# Designing a nanobody against an Asp23/Gls24 family protein

The target was an Asp23/Gls24 family envelope stress response protein from Mycoplasmatota, or possibly one domain of it. The site combined a helix near the N-terminus, where acidic and hydrophobic side chains lay side by side, with a loop rich in charged residues.

Target sequence: MNEKKSFVLDLFIDAIKTSPGIKEIIGLEENYDKDKKEDKLNVEYINNAWDLSVSLIILKNANCKDILNSISSLLNYRFKQEKLKLGKINIYIEGISND

Starting nanobody: EVQLLESGGGLVQAGDSLRLSCAASGRTFSTYAMGWFRQAPGKEREFVAAISSSVGLTYYADSVKGRFTISRDNAKNTVYLQMNSLKPEDTAIYYCAALASGSAYELLRGEPPDYWGQGTQVTVSS

A model of the two together, with the target as the first chain:
């Protein structure tokens, strides 16, 4: 399962980055780090499905429902294409940026 | 086994553009994440850019963001690095790398590539 975890992580990151209105993905380190020092987004294989969780800072005028729908729709599409089972998707809005 | 061969290096002036190519052979290219690393004299090899196998997810080192673009052509088994607005600090041997997991993020986070090319020299004069 570890070999698929990295692939699922890429799918999740891609879905989030494709959604407009996101300022920051909390806990995601996007600098090169040969020692892998920080935790990534929560990606777990539980009960034969992939559970995904992320905390976000969004832009001031972003639409939360549009963000949730965009991420969920793309993930459902990608998981079906890859014959992976999608479990729970938990998206936490931790803050709003004025910038 | 995958073999990677870089090309397109050379001597250019600051401000110029250059495009590197990396041709892959021996195995199915489309399932690999691909990356570019570089090594300047006396320095450790450093990450430049990565591209995932399936979703086109890309990452760049901060020093090259906005100037370099990684892309891939699975029909030609080739990955490219378009380098614009080149600076003397970009002078290095550039290496192509491949990772079987398909994850560009894992390349960014330091997962050792499964295969390396031999490198191509890029020299940027001031």
């Amino acid at each position: 399962m570890n070999e698929k975890k990295s692939f699922v992580l890429d799918l999740f990151i891609d879905a989030i980055k494709t959604s407009p209105g996101i300022k920051e993905i909390i806990g995601l380190e996007e600098n090169y780090d040969k020692d892998k020092k920080e935790d990534k987004l929560n990606v777990e294989y539980i009960n034969n499905a992939w559970d995904l969780s992320v905390s976000l800072i969004i832009l001031k005028n972003a639409n939360c429902k549009d963000i949730l729908n965009s991420i969920s729709s793309l993930l459902n599409y990608r998981f079906k294409q890859e014959k992976l089972k999608l479990g729970k998707i938990n998206i936490y809005i931790e803050g709003i940026s004025n910038d | 086994e995958v073999q990677l061969l870089e090309s397109g290096g050379g001597l250019v002036q600051a401000g110029d553009s250059l495009r590197l190519s990396c041709a892959a052979s021996g195995r199915t290219f489309s399932t690999y994440a691909m990356g570019w690393f570089r090594q300047a004299p006396g320095k450790e090899r450093e990450f430049v850019a990565a591209i995932s196998s399936s979703v086109g997810l890309t990452y760049y080192a901060d020093s090259v963001k906005g100037r370099f673009t990684i892309s891939r052509d699975n029909a030609k088994n080739t990955v490219y690095l378009q380098m614009n607005s080149l600076k003397p600090e970009d002078t290095a041997i550039y290496y192509c790398a491949a990772l079987a997991s398909g994850s560009a993020y894992e390349l960014l986070r330091g997962e050792p590539p499964d295969y390396w090319g031999q490198g191509t020299q890029v020299t940027v004069s001031s």

All structures and binding outcomes described here were computed, and none was measured. Residues are numbered sequentially along each chain, without an antibody numbering scheme.

In the starting model, the nanobody's CDR2 loop lay against Phe7, Asp10, Ile13 and Asp14 of the target helix. CDR3 reached from that helix to the target loop, which included Leu28 through Lys36, and framework residues met the target's Tyr32 and Lys34. Each round made one or more replacements in the working design, meaning the best nanobody up to that point, and was compared with it.

1. S54Y+L57E+Y59W lowered predicted affinity. In CDR2, Ser54 had rested against the target's Phe7, Leu57 against its Asp10, Ile13 and Asp14, and Tyr59 against its Glu30. The variant could not be placed reliably, so its contacts were unknown. A glutamate beside two target aspartates may have been repelled, although either enlarged side chain could also have contributed.

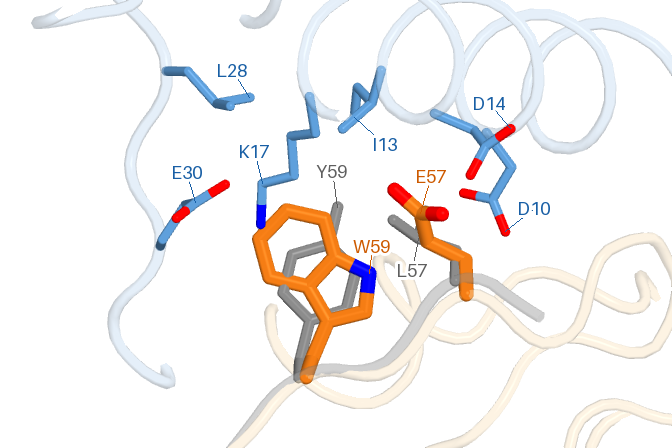
L57E and Y59W are overlaid on the earlier pose near target Asp10, Ile13, Asp14 and Glu30, with old side chains gray, new ones orange and target residues blue. Each close-up shows one of several predicted models, with close polar atoms joined by dashes; a bond that most other predictions lack is treated as absent in the text.

2. S53D+L108V underperformed the starting design in silico. Ser53 in CDR2 had only grazed the target's Phe7, whereas Leu108 in CDR3 had lain along target Glu30, Asn31 and Tyr32 and shared a backbone hydrogen bond with Asp33. No dependable pose emerged. Valine may have been too short to cover the loop, or the added negative charge may have suited the acidic site poorly.

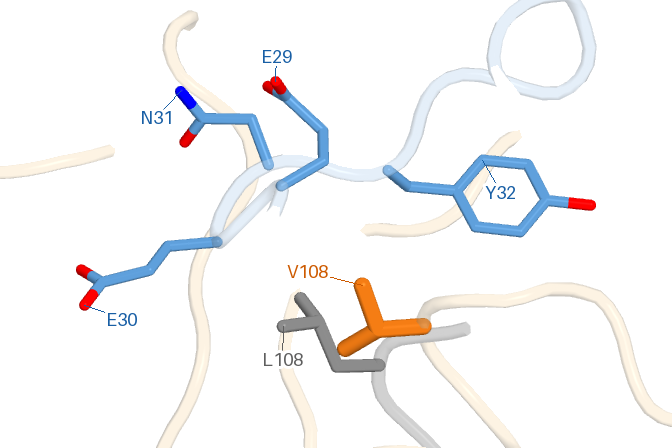
L108V is shown beside target Glu29, Glu30, Asn31 and Tyr32.

3. Y59F+Y105K was predicted to diminish binding. Tyr105 in CDR3 had covered a hydrophobic patch formed by the target's Leu9, Ile13 and Leu28, with its backbone hydrogen-bonded to Asp10. Burying a charged lysine there would probably be costly. However, the variant's placement was uncertain, and the binder's Tyr59 lost its hydroxyl at the same time.

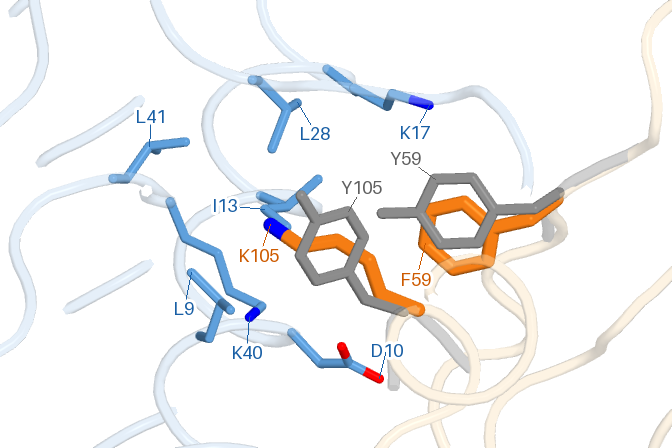
Y105K and Y59F are superimposed on the earlier pose, with target Leu9, Asp10, Ile13 and Leu28.

4. R109W brought a predicted loss. Arg109 in CDR3 had formed a salt bridge with the target's Asp33 and leaned against its Glu29 and Lys36. With tryptophan, the model found no clear binding arrangement. A rigid, neutral ring cannot form a salt bridge, which suggested that this acidic loop favored a flexible, positively charged partner.

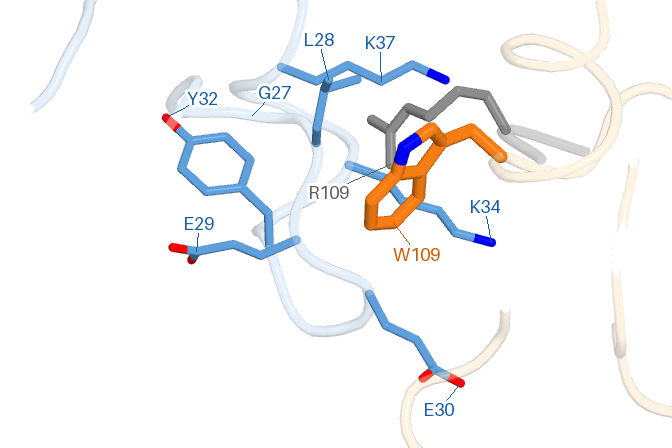
R109W appears with target Leu28, Glu29, Glu30, Tyr32 and Lys34.

5. With L57S, predicted affinity fell, and the starting nanobody remained the working design. The binder's Leu57 had spanned Asp10, Ile13 and Asp14 on the target helix, while the serine variant had no trustworthy pose. Because this replacement came alone, it pointed to a role for nonpolar surface at position 57, which a small hydroxyl side chain would supply poorly.

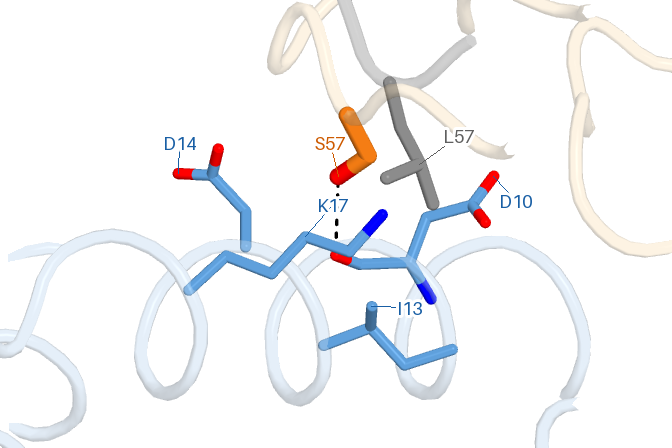
L57S is shown against target Asp10, Ile13, Asp14 and Lys17.

6. S52A was predicted to boost binding and entered the working design. This CDR2 position made only marginal contact with the target's Asp10, both before and after. The differences appeared in CDR3, where Tyr105 gained contact with target Asp39 and Arg109 formed a hydrogen bond to the backbone of target Asn31. Removing the hydroxyl may have let the loops settle differently, but the local contact did not explain the gain.

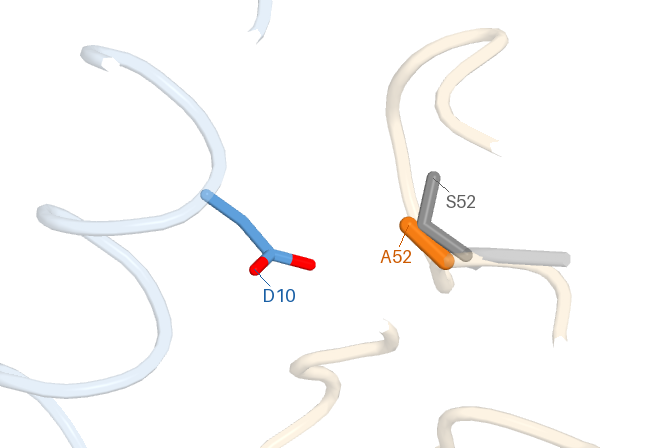
S52A is shown next to target Asp10.

7. S53L+Y105M outperformed the working design in silico, and both replacements were kept. Leu53 had no lasting contact with the target, where serine had brushed Phe7. Met105 still covered the target's Leu9, Ile13 and Leu28, but gave up tyrosine's hydrogen bonds to Asp10, Asp39 and the Glu29 backbone. The whole nanobody shifted: its Val55 left target Arg78 and gained Phe7 and Asp10, its Thr58 backbone bonded to target Lys17, and its framework Phe37 and Phe47 came away from target Tyr32. Flexible, nonpolar methionine plausibly suited the hydrophobic patch, although neither replacement could be credited alone.

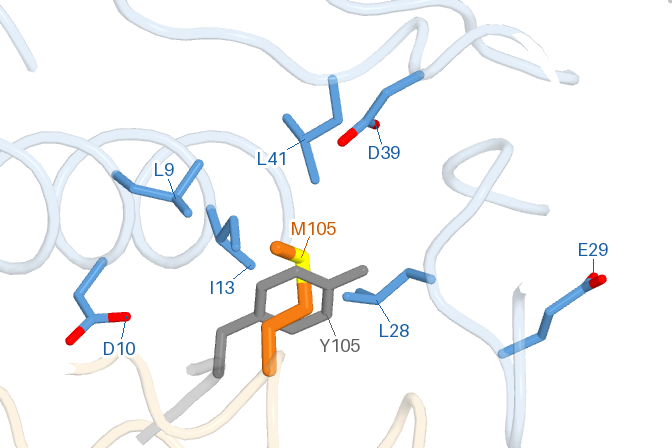
Y105M is shown among target Leu9, Asp10, Ile13, Leu28, Glu29 and Asp39.

8. V55K caused a large predicted loss. Val55 in CDR2 had nestled against the target's Phe7, Asp10 and Asp14, and the lysine variant could not be positioned with confidence. Two nearby aspartates might seem to invite a positive charge. The result suggested that compact, nonpolar packing beside the phenylalanine ring mattered more than a possible salt bridge.

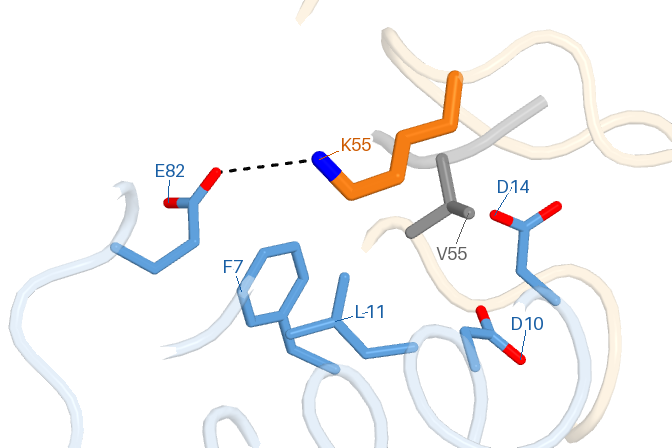
V55K appears beside target Phe7, Asp10, Leu11 and Asp14.

9. L57V+S101G raised predicted affinity, and the pair was carried forward. Val57 held on to the target's Asp10 and Asp14 but no longer reached Ile13 and Lys17. In CDR3, Ser101 had scarcely met target Ser6, whereas Gly101 hydrogen-bonded to it through the backbone. The binder's Tyr59 and Ala104 backbone gained hydrogen bonds to target Asp10, while its Ser103 lost one and settled against Ser6. The smaller residues may have allowed a closer fit, with valine preserving the nonpolar character that serine had lacked at position 57.

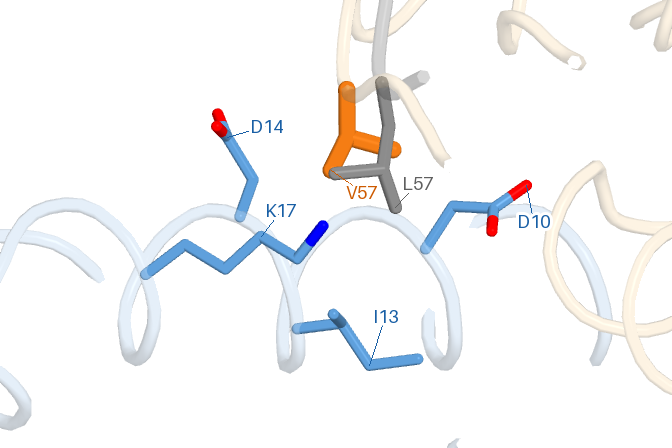
L57V is shown with target Asp10, Ile13, Asp14 and Lys17.

10. After V55A+Y59H+G101R, predicted affinity fell sharply. The binder's Val55 had contacted target Phe7, Asp10, Leu11 and Asp14. Its Tyr59 had bonded to Asp10 while lying over Ile13 and Leu28, and its Gly101 had bonded to Ser6. No reliable complex was obtained. Alanine and histidine probably covered less of the hydrophobic surface, and arginine may have crowded the helix, but these effects could not be separated.

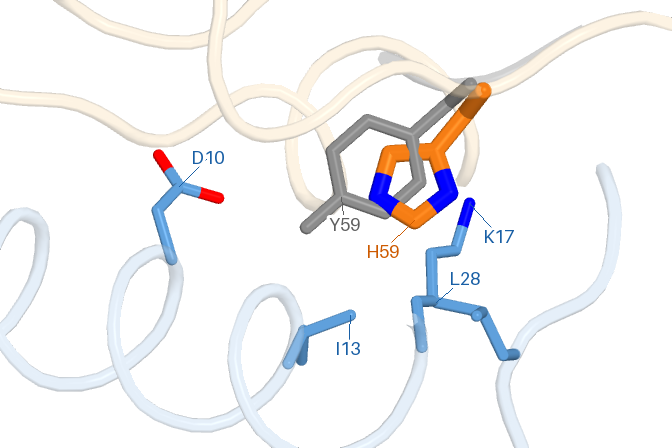
Y59H is laid onto the earlier pose near target Asp10, Ile13, Lys17 and Leu28.

11. Y32T+T58G+A104G gave a predicted gain and became the working design. The binder's own position 32, in CDR1, made no stable target contact as either residue. Gly58 retained the backbone hydrogen bond to target Lys17, an interaction that needs no side chain. Gly104 lost alanine's backbone bond to target Asp10, while neighboring Ser103 regained a bond to that aspartate. Backbone bonds from the binder's Gly101 and Ser103 to target Ser6, and from its Met105 to Asp10, also disappeared. Glycine may have eased strain in the loops, but the contacts did not account for the improvement.

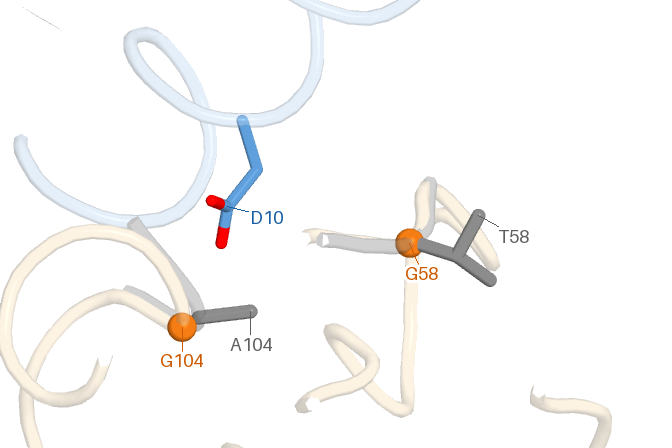
T58G and A104G are shown with target Asp10.

12. A52T+S103R+R109F underperformed by a wide margin in silico. The binder's Ala52 had by now come to rest against target Asp10, and its Ser103 had bonded to the same residue while touching Ser6. Its Arg109 had formed a salt bridge with target Asp39, bonded to the Gly27 backbone and lain against Tyr32. The variant's binding mode was unresolved. Crowding around Asp10 and loss of the arginine's polar contacts were both plausible causes.

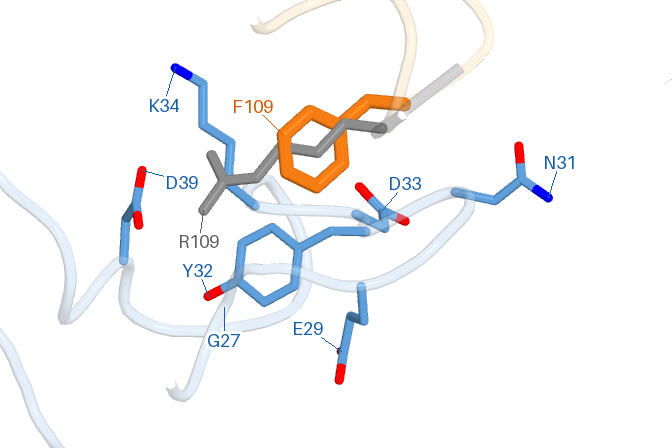
R109F is overlaid on the earlier pose beside target Gly27, Tyr32 and Asp39.

13. A52N was predicted to diminish binding greatly. Alanine had fitted against the target's Asp10, and with asparagine no convincing pose was found. Alanine had already outranked serine at this binder position, and threonine had been part of a large predicted loss. Together, these results suggested a tight space with little tolerance for extra bulk or polarity.

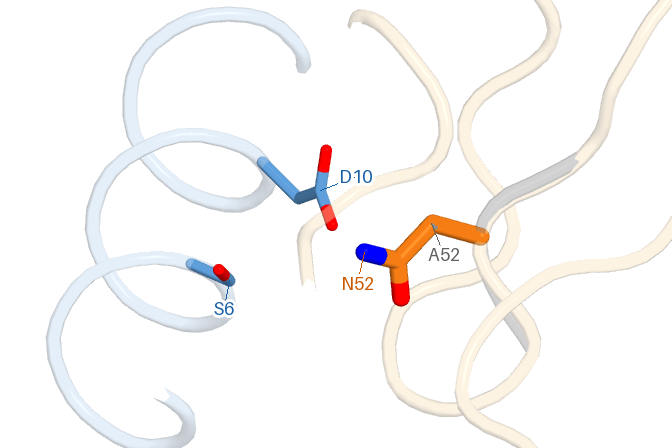
A52N is superimposed on the earlier pose near target Ser6 and Asp10.

14. S103L+L108E produced a steep predicted loss. In CDR3, Ser103 had hydrogen-bonded to target Asp10, while Leu108 had lain across target Leu28, Glu29 and Glu30 and paired its backbone with that of Asn31. The new contacts could not be established. Leucine at 103 had no hydroxyl to offer, and glutamate at 108 would have faced two like charges, so either could have been responsible.

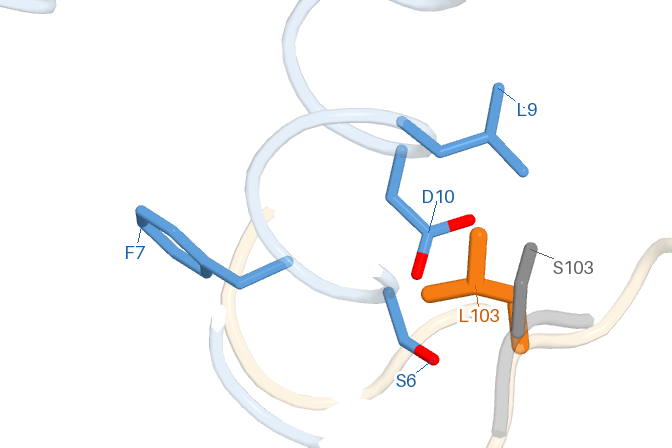
S103L is laid onto the earlier pose with target Ser6, Phe7, Leu9 and Asp10.

15. V57P+G110D lowered predicted affinity substantially. The binder's Val57 had contacted target Asp10 and Asp14, whereas its Gly110, in CDR3, had only skimmed target Asn31. The model left the variant's position in doubt. Proline restricts the backbone and may have distorted CDR2, while aspartate would have reduced CDR3's flexibility and brought negative charge toward an acidic loop.

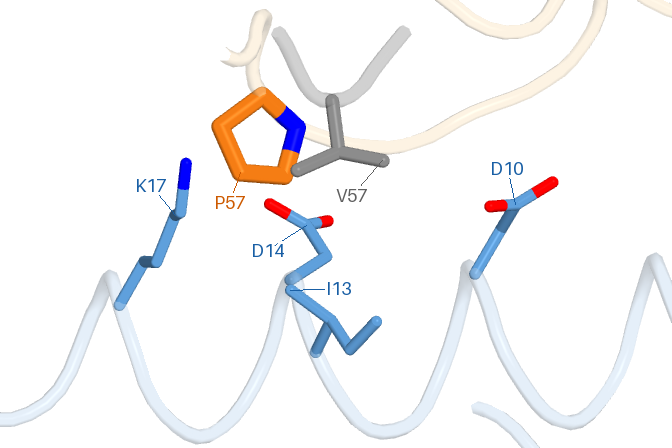
V57P is placed on the earlier pose beside target Asp10, Ile13, Asp14 and Lys17.

16. G102R+L108H+R109K fell far behind the working design in silico. Arg102 in CDR3, like the glycine before it, hardly reached target Ser6. His108 still met the target's Glu29 and Glu30 but lost Leu28 and the backbone bond to Asn31. Lys109 only brushed target Gly27, Glu29 and Asn31, without arginine's Asp39 salt bridge, Gly27 hydrogen bond or Tyr32 contact. A new contact between binder Val57 and target Ile13 did not compensate. The looser hold on the loop probably explained the result, and hinted that positive charge alone could not stand in for arginine's broad, hydrogen-bonding guanidinium group.

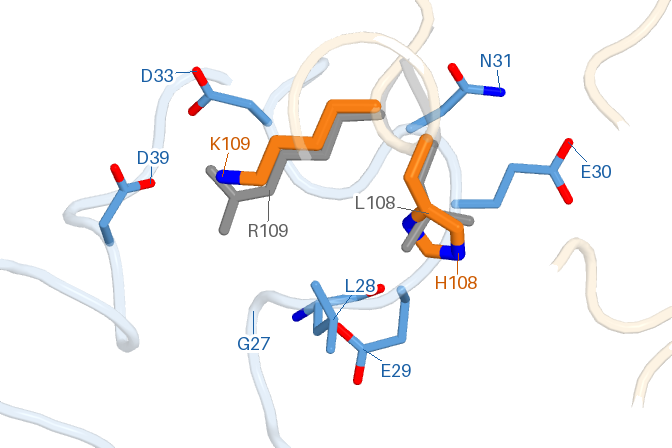
R109K and L108H are shown with target Gly27, Leu28, Glu29, Glu30, Asn31 and Asp39.

17. With V57Y+G104Y+L108N, predicted affinity dropped steeply. The binder's Val57 had sat against target Asp10 and Asp14, its Gly104 at the edge of Asp10, and its Leu108 along Leu28 through Asn31. No credible pose was available for comparison. Two large rings may have overfilled the space beside the helix, and asparagine would have been a poor partner for the target's nonpolar Leu28.

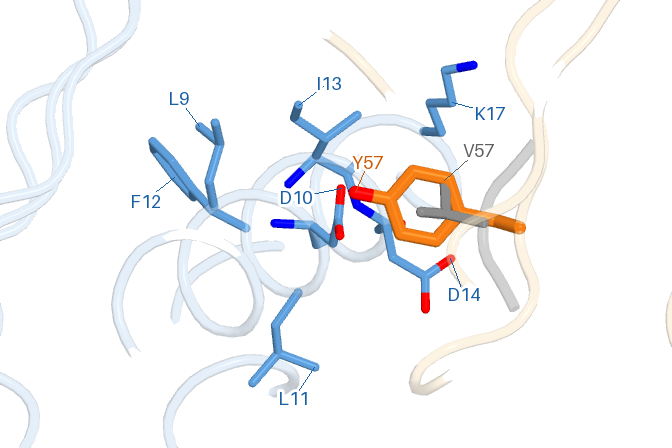
V57Y is overlaid on the earlier pose near target Leu9 through Asp14 and Lys17.

18. V57Y+G102L+R109N led to a large predicted loss, leaving the working design unchanged. The binder's Val57 had met target Asp10 and Asp14, its Gly102 had grazed Ser6, and its Arg109 had engaged Gly27, Tyr32 and Asp39. The variant could not be modelled reliably on the target. Bulk at position 57 was again a possible cause, but tyrosine was never tried there alone, and neutral asparagine could not have preserved the salt bridge.

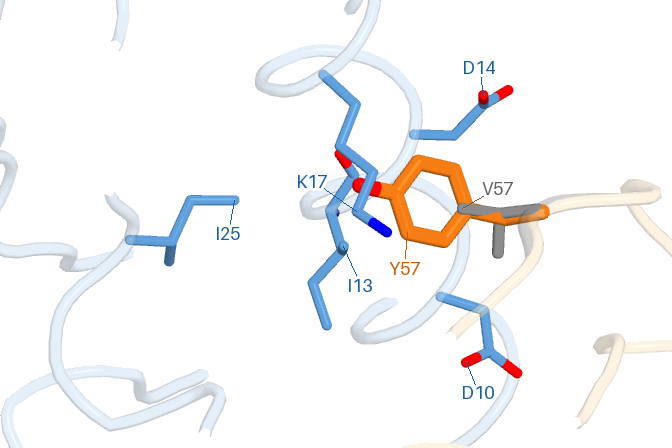
V57Y is superimposed on the earlier pose with target Asp10, Ile13, Asp14, Lys17 and Ile25.

The best design overall came from round 11 and carried Y32T+S52A+S53L+L57V+T58G+S101G+A104G+Y105M. It far outperformed the starting nanobody in silico, and its interface was predicted with confidence.

Final nanobody: EVQLLESGGGLVQAGDSLRLSCAASGRTFSTTAMGWFRQAPGKEREFVAAIALSVGVGYYADSVKGRFTISRDNAKNTVYLQMNSLKPEDTAIYYCAALAGGSGMELLRGEPPDYWGQGTQVTVSS

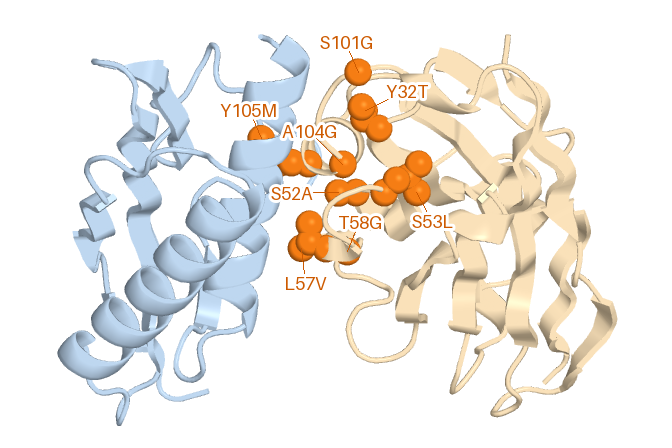
The final complex is shown with the target pale blue, the binder pale orange and the side chains that differ from the start as orange spheres.

On the target helix, the predictions favored small or compact side chains around Asp10. The binder's Ala52, Val55 and Val57 enclosed that aspartate, while its Tyr59 and Ser103 supplied hydrogen bonds. Hydrophobic contacts flanked this center, with binder Val55 on target Phe7 and Leu11, Tyr59 on Ile13 and Leu28, and Met105 on Leu9, Ile13, Leu28 and Leu41. Glycine was accommodated at binder positions 58, 101 and 104, and at 58 the backbone alone held target Lys17.

On the target loop, the predictions favored leucine at binder position 108, for nonpolar contact and backbone pairing with Asn31, and arginine at 109, to engage Gly27, Tyr32 and Asp39. One possible weakness remained where the framework's Asp62 bonded through its backbone to target Glu30 but brought a like charge close to it.

The clearest things to avoid, each tried alone, were asparagine at binder position 52, lysine at 55, serine at 57 and tryptophan at 109. Combined replacements argued more tentatively against adding acidic residues near this acidic site, putting bulky ones close to the helix, or changing the binder's Tyr59, Ser103 and Leu108. No variant that added a positive charge improved predicted binding either. The models preferred a close, largely nonpolar fit, with hydroxyl groups directed at the target's Asp10 and an arginine holding its loop.